# Mutating a minibinder against a DUF3575 domain-containing protein

The target is a DUF3575 domain-containing protein from a Saprospiraceae bacterium.

Target sequence: MNTKHFILFTFLLLFVTPLSSQNMSREIGIRFSGLDDFDFIYKKSADGLKYKRYRIAASSLSLALVEDTRLSFNVSYARGIEKRKSVTDQLKFIYGWEPGINFSLAYANESALGTVGIYLGYVLGFQYDFSDKFYINLETIPTLALSTNYTDEDFGEDVLINAGFNSSSAALTLAYKFSSPARK

Starting binder sequence: MLSEKEKDEIIDMIREVTSRAVFYSPESGYPPYKDLSPEQKKIVDFITDFILFLLFGDDFDNL

Computed backbone of the complex, before any changes:
């Protein structure tokens, strides 16, 4: 086989590599920031460098239906972007931002108090990949928030700007890594 | 790509965490899903389905 045919054949083989099925790097995890709080987190990436984040956090969930209905919840939902820089083969610095919404409601004695807000979080942390399937990370998400309150008797007009130091509540995530196709 | 068993394990994980978080009390502790009443299970199932929708949306079938 002469050299020109080998080079052409090799070049053509590069174009038959499977480009039609692109796998996403996907991660599912639980994030812990306290004894009673839980966050579920889902991340996906096409390039392994830039991840879309989806996080739901719930705290203060309770429901009592005995004498009077009592209901309490505080739920947050955020979507964001996370980037990763390798520090070592197993250790990565992570950073990004994460806009979100927050809802809380307390209902008791036929009276309601609610909070609705939006927030912008900045993600900072470190990820340790202790295997090809699992990692832990330690992250903090300082936030800036705007919220308003609602009661039965008044619609709330209060706007509360809450800057930043919630980041002292650093959180640990345990995550499982896998790949799957991008098709819907 | 996750198997159906692995997808079921993800659902079970979210359900168990939800059960313990929603129905915690100092008296009962953190109840597992199996210990809940039928009405409590319906509440946990609804919340679990909502969490799955918010996290994964349409991606769940492709995980």
């Amino acid at each position: 086989m002469n050299t020109k045919h080998f080079i052409l054949f090799t070049f053509l083989l590069l174009f038959v590599t499977p480009l039609s099925s692109q796998n996403m790097s996907r991660e599912i995890g639980i994030r812990f920031s306290g004894l009673d709080d839980f966050d579920f987190i889902y991340k996906k990436s096409a390039d392994g460098l830039k991840y879309k984040r989806y996080r739901i956090a719930a705290s203060s969930l309770s429901l009592a239906l005995v004498e009077d209905t009592r209901l309490s919840f505080n739920v947050s939902y955020a979507r964001g972007i996370e980037k990763r820089k390798s520090v070592t083969d197993q250790l990565k610095f992570i950073y990004g931002w994460e806009p979100g919404i927050n809802f809380s409601l307390a209902y008791a004695n036929e009276s309601a108090l609610g909070t609705v807000g939006i927030y912008l979080g900045y993600v900072l942390g470190f990820q340790y990949d202790f295997s090809d399937k699992f990692y832990i990370n330690l992250e903090t998400i300082p936030t800036l928030a705007l919220s308003t309150n609602y009661t039965d008797e008044d619609f709330g007009e209060d706007v509360l700007i809450n800057a930043g130091f919630n980041s002292s509540s650093a959180a640990l995530t345990l995550a499982y890594k896998f790949s799957s196709p991008a098709r819907k | 790509m996750l198997s159906e068993k692995e997808k079921d394990e993800i659902i079970d994980m979210i359900r168990e965490v939800t059960s313990r978080a929603v129905f915690y009390s100092p008296e009962s502790g953190y109840p597992p899903y199996k210990d809940l009443s039928p009405e409590q299970k319906k509440i946990v199932d609804f919340i679990t389905d909502f969490i799955l929708f918010l996290l994964f949306g349409d991606d769940f079938d492709n995980l």

All structures and binding outcomes described here are computed predictions, and none has been measured.

## 1. L55W+F56Y

Both mutations sit in the binder's second helix. Leu55 lies against the target's Phe40, Tyr42, Tyr54, Arg55 and Ile56, while Phe56 meets the target's Ile28 and Tyr42.

The mutant scores far below the starting design, which remains the running best. No reliable bound arrangement emerges. The bulkier tryptophan or the added hydroxyl may fit poorly against the target's strands, but their effects cannot be separated.

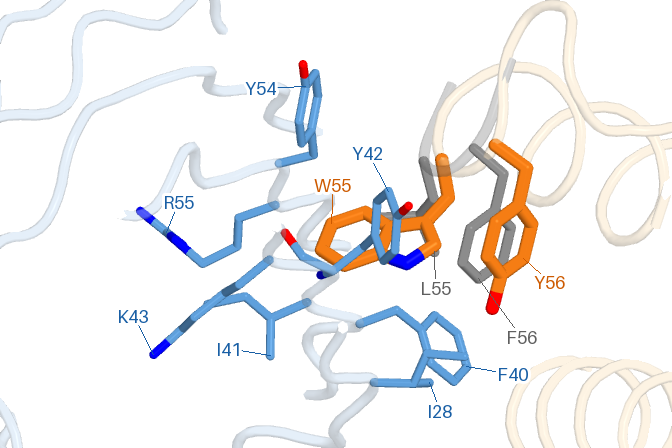
L55W+F56Y laid onto the earlier pose, with old side chains gray, new ones orange and target residues blue, including Ile28, Phe40 and Tyr42. Each close-up shows one of several predicted models, with close polar atoms joined by dashes; the discussion ignores those that don't recur across predictions.

## 2. A21W+L54M

Binder Ala21, in the first helix, only grazes target Phe38 and Leu61. Binder Leu54, in the second, rests on target Ile56 and Tyr77 and makes a backbone hydrogen bond to the latter.

The pair is predicted to strengthen binding and becomes the running best. Trp21 packs against target Phe38, while Met54 keeps the leucine's contacts. The new aromatic packing is a plausible explanation, although neither mutation is tested alone.

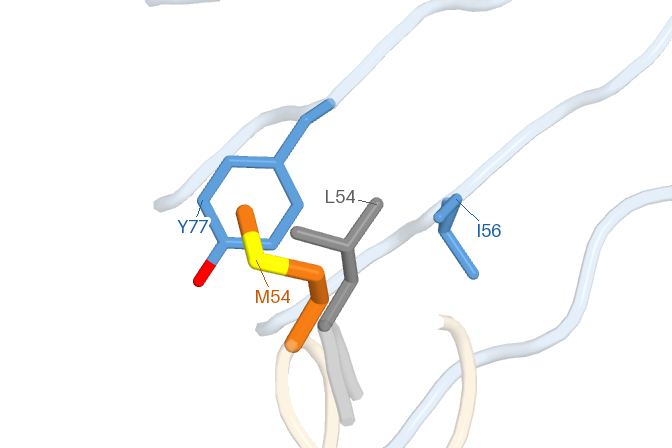
L54M beside target Ile56 and Tyr77.

## 3. L55M

In the running best, binder Leu55 touches target Phe40, Ile41, Tyr42, Tyr54 and Arg55. Methionine is also hydrophobic, but unbranched and more flexible.

The calculation disfavors the mutation, so leucine stays. Met55 reaches target Ile56 but leaves Tyr54 and Arg55, and binder Met54 loses its own contact with target Ile56. Shape appears to matter here as well as hydrophobicity.

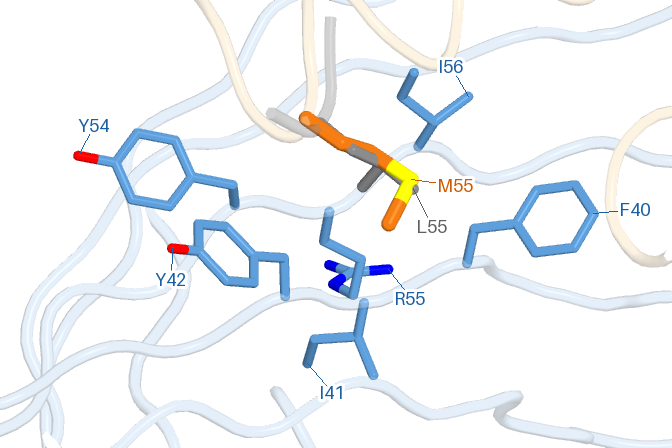
L55M among target Phe40, Tyr42, Tyr54, Arg55 and Ile56.

## 4. V22M+D59W

Binder Val22, in the first helix, contacts target Leu61. Binder Asp59, in the third, forms salt bridges with target Arg26 and Lys44, and both packs against and hydrogen-bonds to target Tyr42.

This mutant comes out far behind in the prediction and is dropped. Its position on the target is uncertain. Tryptophan cannot replace the salt bridges, which is a likely cost, though V22M may contribute.

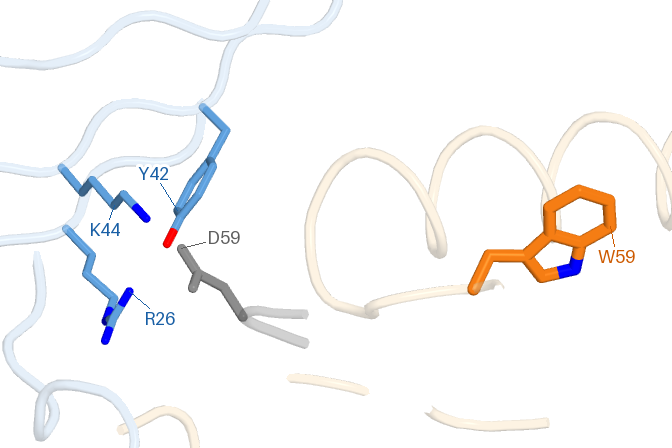
D59W laid onto the earlier pose, near target Arg26, Tyr42 and Lys44.

## 5. L2K

Leu2, in the binder's N-terminal loop, leans on target Phe178. Lysine puts a positive charge there.

The mutation is predicted to weaken binding greatly and is not kept. The calculation finds no convincing complex. Although it lies outside the helices, this leucine probably serves as a hydrophobic anchor for the end of the chain.

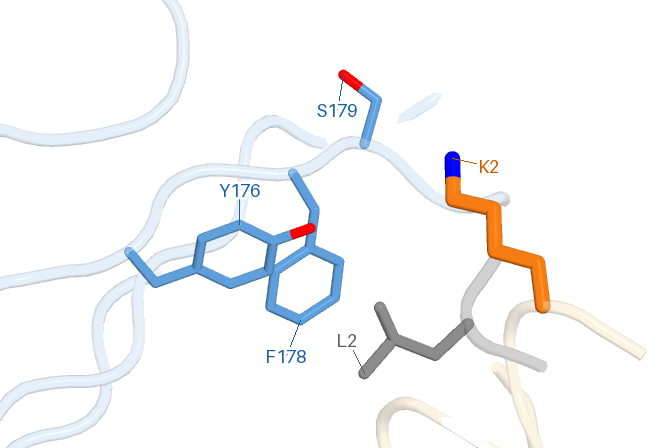
L2K overlaid on the earlier pose, with target Tyr176, Phe178 and Ser179.

## 6. E6Q+F56V

Binder Glu6, in the first helix, makes only marginal contact with target Tyr176. Binder Phe56 sets its ring against target Ile28 and Tyr42.

The pair is strongly disfavored by the calculation, and the running best stands. There is no dependable structure to inspect. Valine may be too short to fill the ring's space, and it suits helices less well, but an effect of removing the glutamate's charge cannot be excluded.

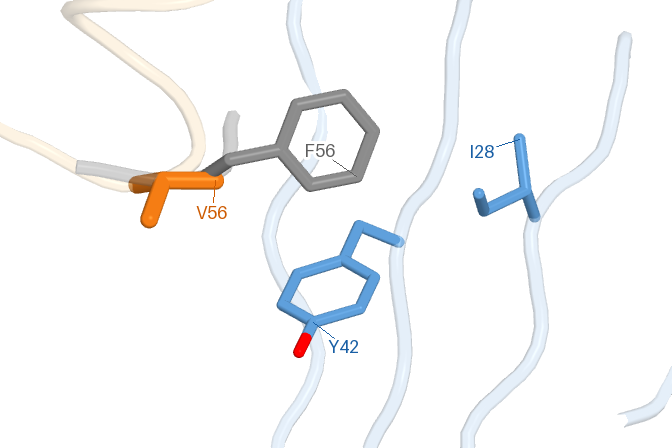
F56V placed on the earlier pose, beside target Ile28 and Tyr42.

## 7. L55E

Glutamate replaces binder Leu55, which sits among target Phe40, Ile41, Tyr42, Tyr54 and Arg55.

The mutant scores far below the running best and is discarded. It cannot be placed on the target with confidence. Burying a carboxylate in this largely nonpolar patch probably costs more in lost hydration than target Arg55 could repay.

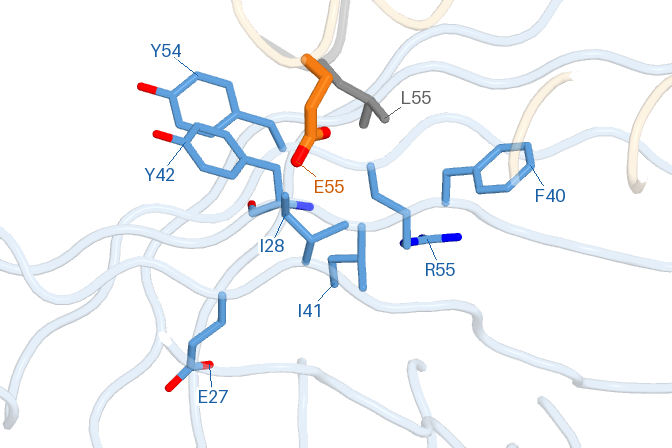
L55E laid onto the earlier pose, amid target Phe40, Tyr42, Tyr54 and Arg55.

## 8. I10L

Binder Ile10, in the first helix, packs against target Ile28. Leucine has the same size but branches one carbon farther from the backbone.

The mutant comes out ahead in the prediction and is the new running best. Leu10 still meets target Ile28, while binder Met1 loses a contact with target Pro181, so the contacts do not explain the gain. Leucine's greater preference for helices may help.

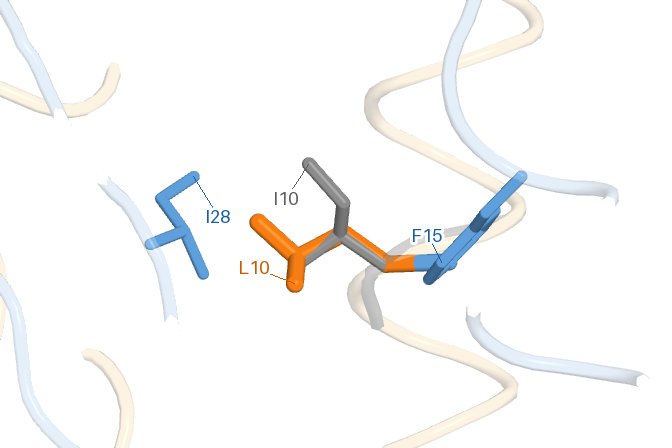
I10L with the old binder laid onto the new pose, near target Phe15 and Ile28.

## 9. M13L+L55M

Binder Met13, in the first helix, just brushes target Phe40. Binder Leu55 now spans target Phe40 to Tyr42 and Tyr54 to Ile56.

Together the mutations are predicted to weaken binding, and neither is carried forward. Leu13 finds target Ile30, but Met55 lacks the contacts with target Tyr42, Tyr54 and Arg55. Since L55M alone is disfavored in mutant 3, it is the likelier cause.

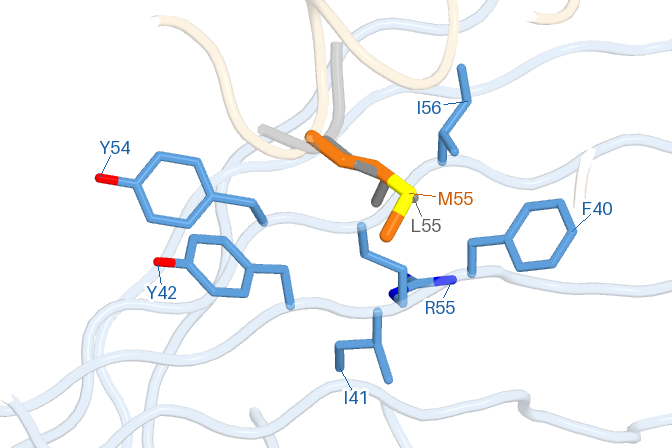
L55M against target Phe40, Ile41, Tyr42 and Ile56.

## 10. F56G+D58N

Binder Phe56 covers target Ile28 and Tyr42, whereas binder Asp58, in the third helix, has no consistent partner on the target.

The mutant falls far behind in the prediction and is set aside. No trustworthy binding mode appears. Glycine removes the ring entirely and tends to loosen helices, which seems more consequential than D58N, though the pairing leaves that unproven.

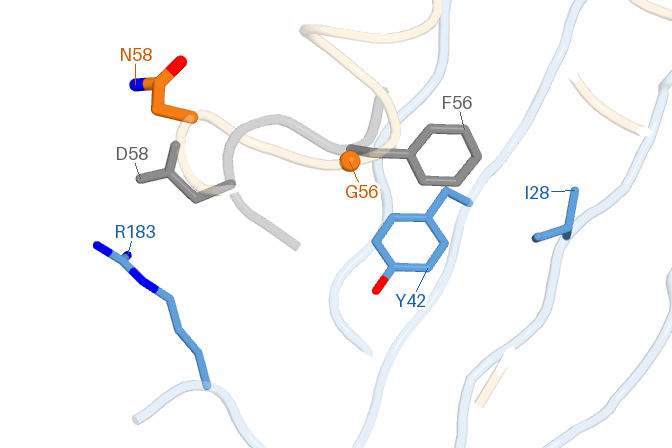
F56G+D58N overlaid on the earlier pose, with target Ile28, Tyr42 and Arg183.

## 11. L10K+F56H

Binder Leu10 and Phe56 approach target Ile28 from different helices, and the phenylalanine also touches target Tyr42.

The calculation heavily disfavors this pair, so both residues stay as they are. The modelled complex is too uncertain to give new contacts. Both replacements are more polar, and either could spoil the hydrophobic packing around target Ile28.

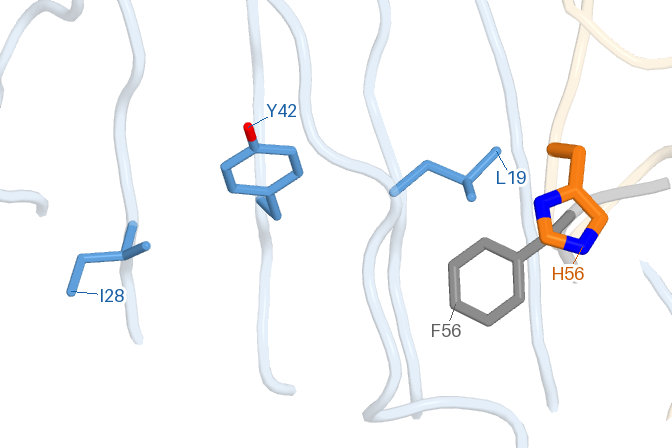
F56H near target Leu19, Ile28 and Tyr42.

## 12. D61E

Binder Asp61, in the third helix, makes no lasting contact with the target. Glutamate keeps the charge and adds one methylene group.

The mutant scores about level with the running best and is not adopted. Glu61 finds no steady partner either, which fits a conservative change away from the interface.

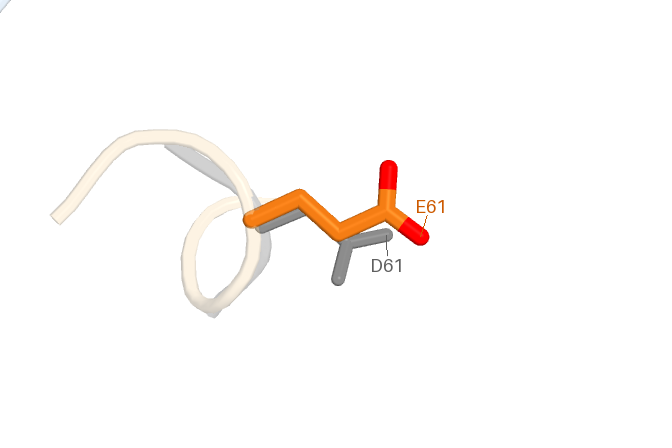
D61E, with no target residue near enough to be drawn.

## 13. T18I+P31I

Binder Thr18 lies in the first helix and binder Pro31 in a loop. Neither touches the target consistently.

The pair is favored by the calculation and becomes the running best. Ile18 packs against target Phe38, while Ile31 has no steady contact. Binder Trp21 gains a hydrogen bond to target Asp37 and packing with Asp37 and Val75, and binder Val22 leaves target Leu61. A larger hydrophobic cluster around target Phe38 may explain the gain, but T18I is not isolated from P31I.

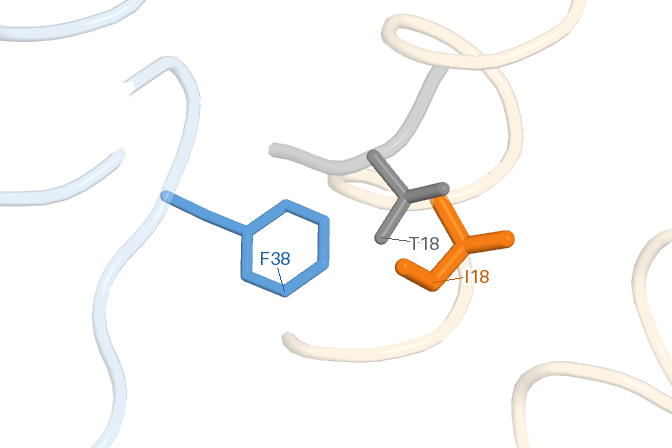
T18I beside target Phe38.

## 14. V17P+L55M

Binder Val17, within the first helix, nestles against target Ile7, Phe38 and Phe40. Binder Leu55 here contacts target Phe40, Tyr42, Arg55 and Ile56.

The combination is predicted to weaken binding sharply and is rejected. Pro17 scarcely reaches target Phe38, and Met55 trades target Arg55 for Ile41. Binder Trp21 loses its hydrogen bond to target Asp37 and its packing with Ala58 and Val75. Proline lacks the backbone NH that helical hydrogen bonding needs, so it may distort the helix and compound the cost of L55M.

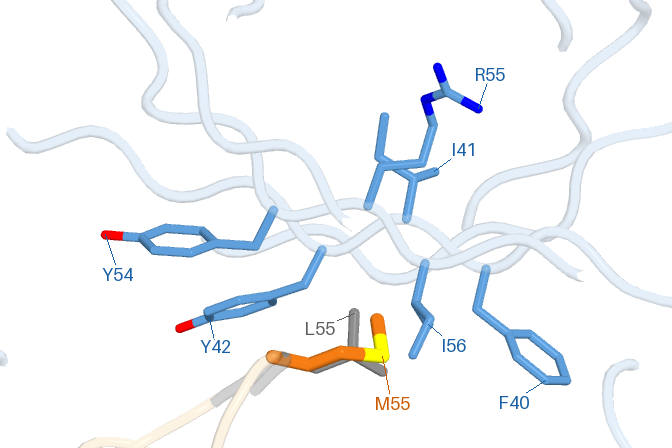
L55M surrounded by target Phe40, Ile41, Tyr42, Arg55 and Ile56.

## 15. M13L

In the running best, binder Met13 rests on Thr10 and Leu14 of a target helix.

Predicted binding is essentially unchanged, and methionine is retained. Leu13 gives up those contacts and only skims target Ile30, suggesting that the methionine's contacts contribute little. This also supports L55M as the liability in mutant 9.

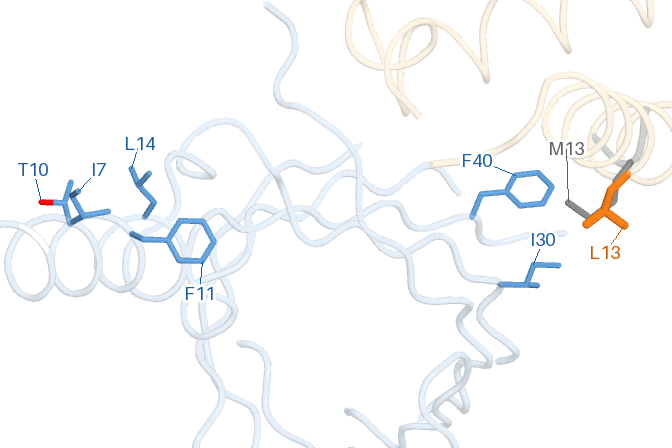
M13L with target Thr10, Leu14, Ile30 and Phe40.

## 16. E16F+D59F

Binder Glu16, in the first helix, lies against target Phe6. Binder Asp59 pairs with target Arg26 and Lys44 and hydrogen-bonds to target Tyr42.

The mutant scores far below the running best and is not kept. It yields no well-defined complex. As in mutant 4, an aromatic ring replaces a carboxylate beside two positive charges. That points to the lost salt bridges, although both mutants carry a second mutation.

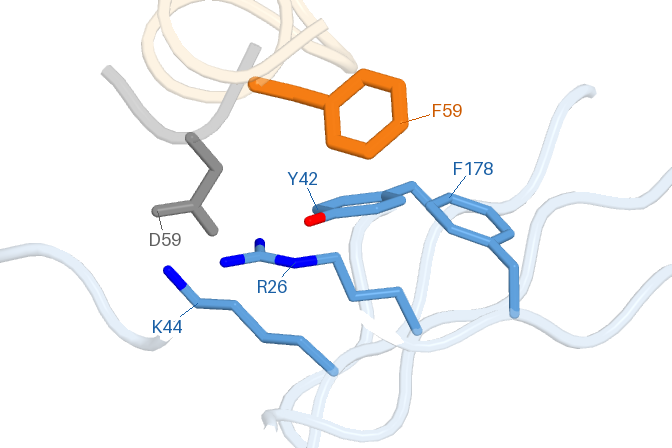
D59F placed on the earlier pose, near target Arg26, Tyr42, Lys44 and Phe178.

## 17. V17P

This time proline is the only change, replacing binder Val17 where it meets target Ile7, Phe38 and Phe40.

The mutant comes out behind in the prediction, so valine stays. Pro17 keeps just a glancing contact with target Phe40, and binder Trp21 loses target Val75. Target Arg183 gains a salt bridge with binder Asp58 but loses its packing with binder Asn62. Lost hydrophobic contact and helix strain probably outweigh the new charge pair. The larger drop in mutant 14 fits an added cost from L55M.

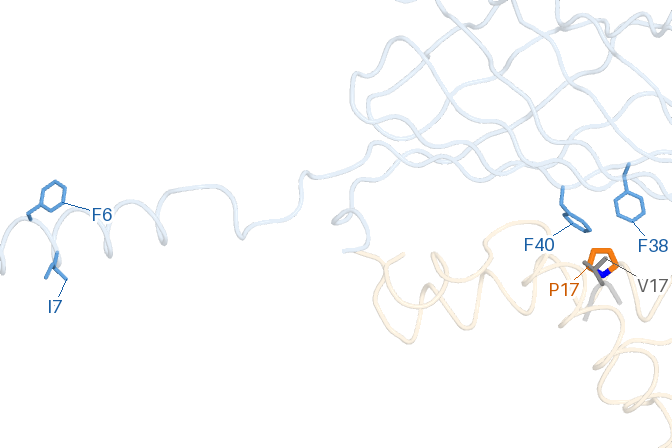
V17P among target Phe6, Ile7, Phe38 and Phe40.

## 18. M13L+V17P

These binder positions are one helical turn apart. Met13 touches target Thr10 and Leu14, and Val17 touches target Ile7, Phe38 and Phe40.

The pair is disfavored by the calculation, leaving the running best unchanged. Leu13 packs against target Ile30 and Phe40, but Pro17 has no stable contact. Binder Trp21 again loses its hydrogen bond to target Asp37 and its packing with Ala58 and Val75. Given the two single mutants, proline is the probable cause.

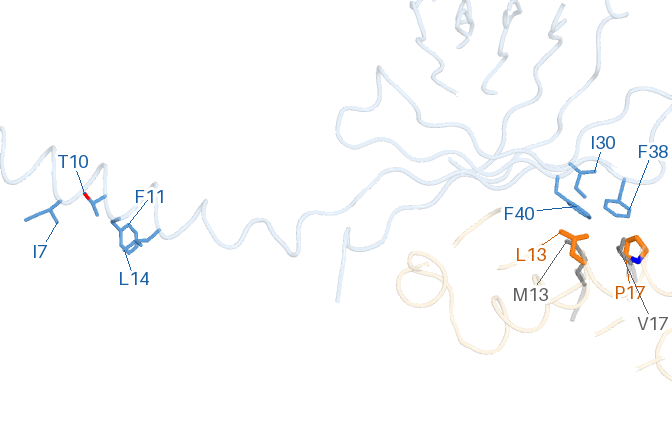
M13L+V17P with target Ile7, Thr10, Leu14, Ile30, Phe38 and Phe40.

## What this target wants from a binder

The overall best is mutant 13, which carries I10L+T18I+A21W+P31I+L54M. It scores far above the starting design, and its interface is predicted with confidence.

Final binder sequence: MLSEKEKDELIDMIREVISRWVFYSPESGYIPYKDLSPEQKKIVDFITDFILFMLFGDDFDNL

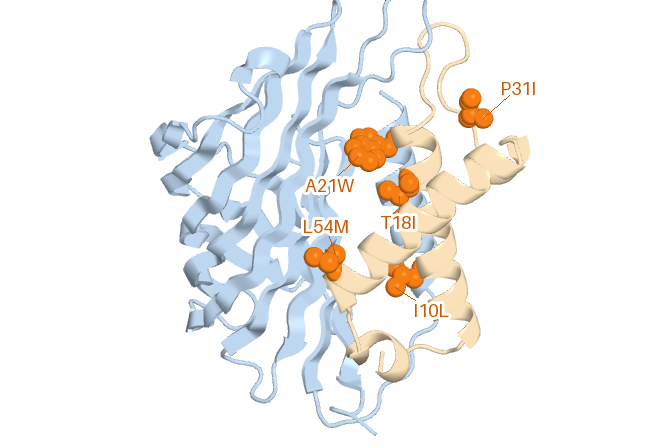
The whole final complex, with the target pale blue, the binder pale orange and side chains that differ from the start as orange spheres.

The predictions favor a well-fitted hydrophobic face laid across the target's strands. Binder Leu55 covers target Phe40, Tyr42 and Ile56, binder Leu10 and Phe56 share target Ile28, and binder Leu2 rests on target Phe178. Single mutations support leucine at binder positions 2, 10 and 55 over the alternatives tried. The case for phenylalanine at 56 rests on paired mutations, all strongly disfavored.

Around target Phe38, the predictions favor an unbroken binder helix bearing nonpolar Val17, Ile18 and Trp21, though the last two each arrive with another mutation. They also appear to favor aspartate at binder position 59, facing target Arg26, Lys44 and Tyr42. Binder positions 13 and 61 tolerate the conservative changes tried.

In the binder, the predictions argue against lysine at 2, proline at 17, and glutamate or even methionine at 55. With less certainty, they also argue against lysine at 10, smaller or more polar side chains at 56, and an aromatic ring in place of the carboxylate at 59.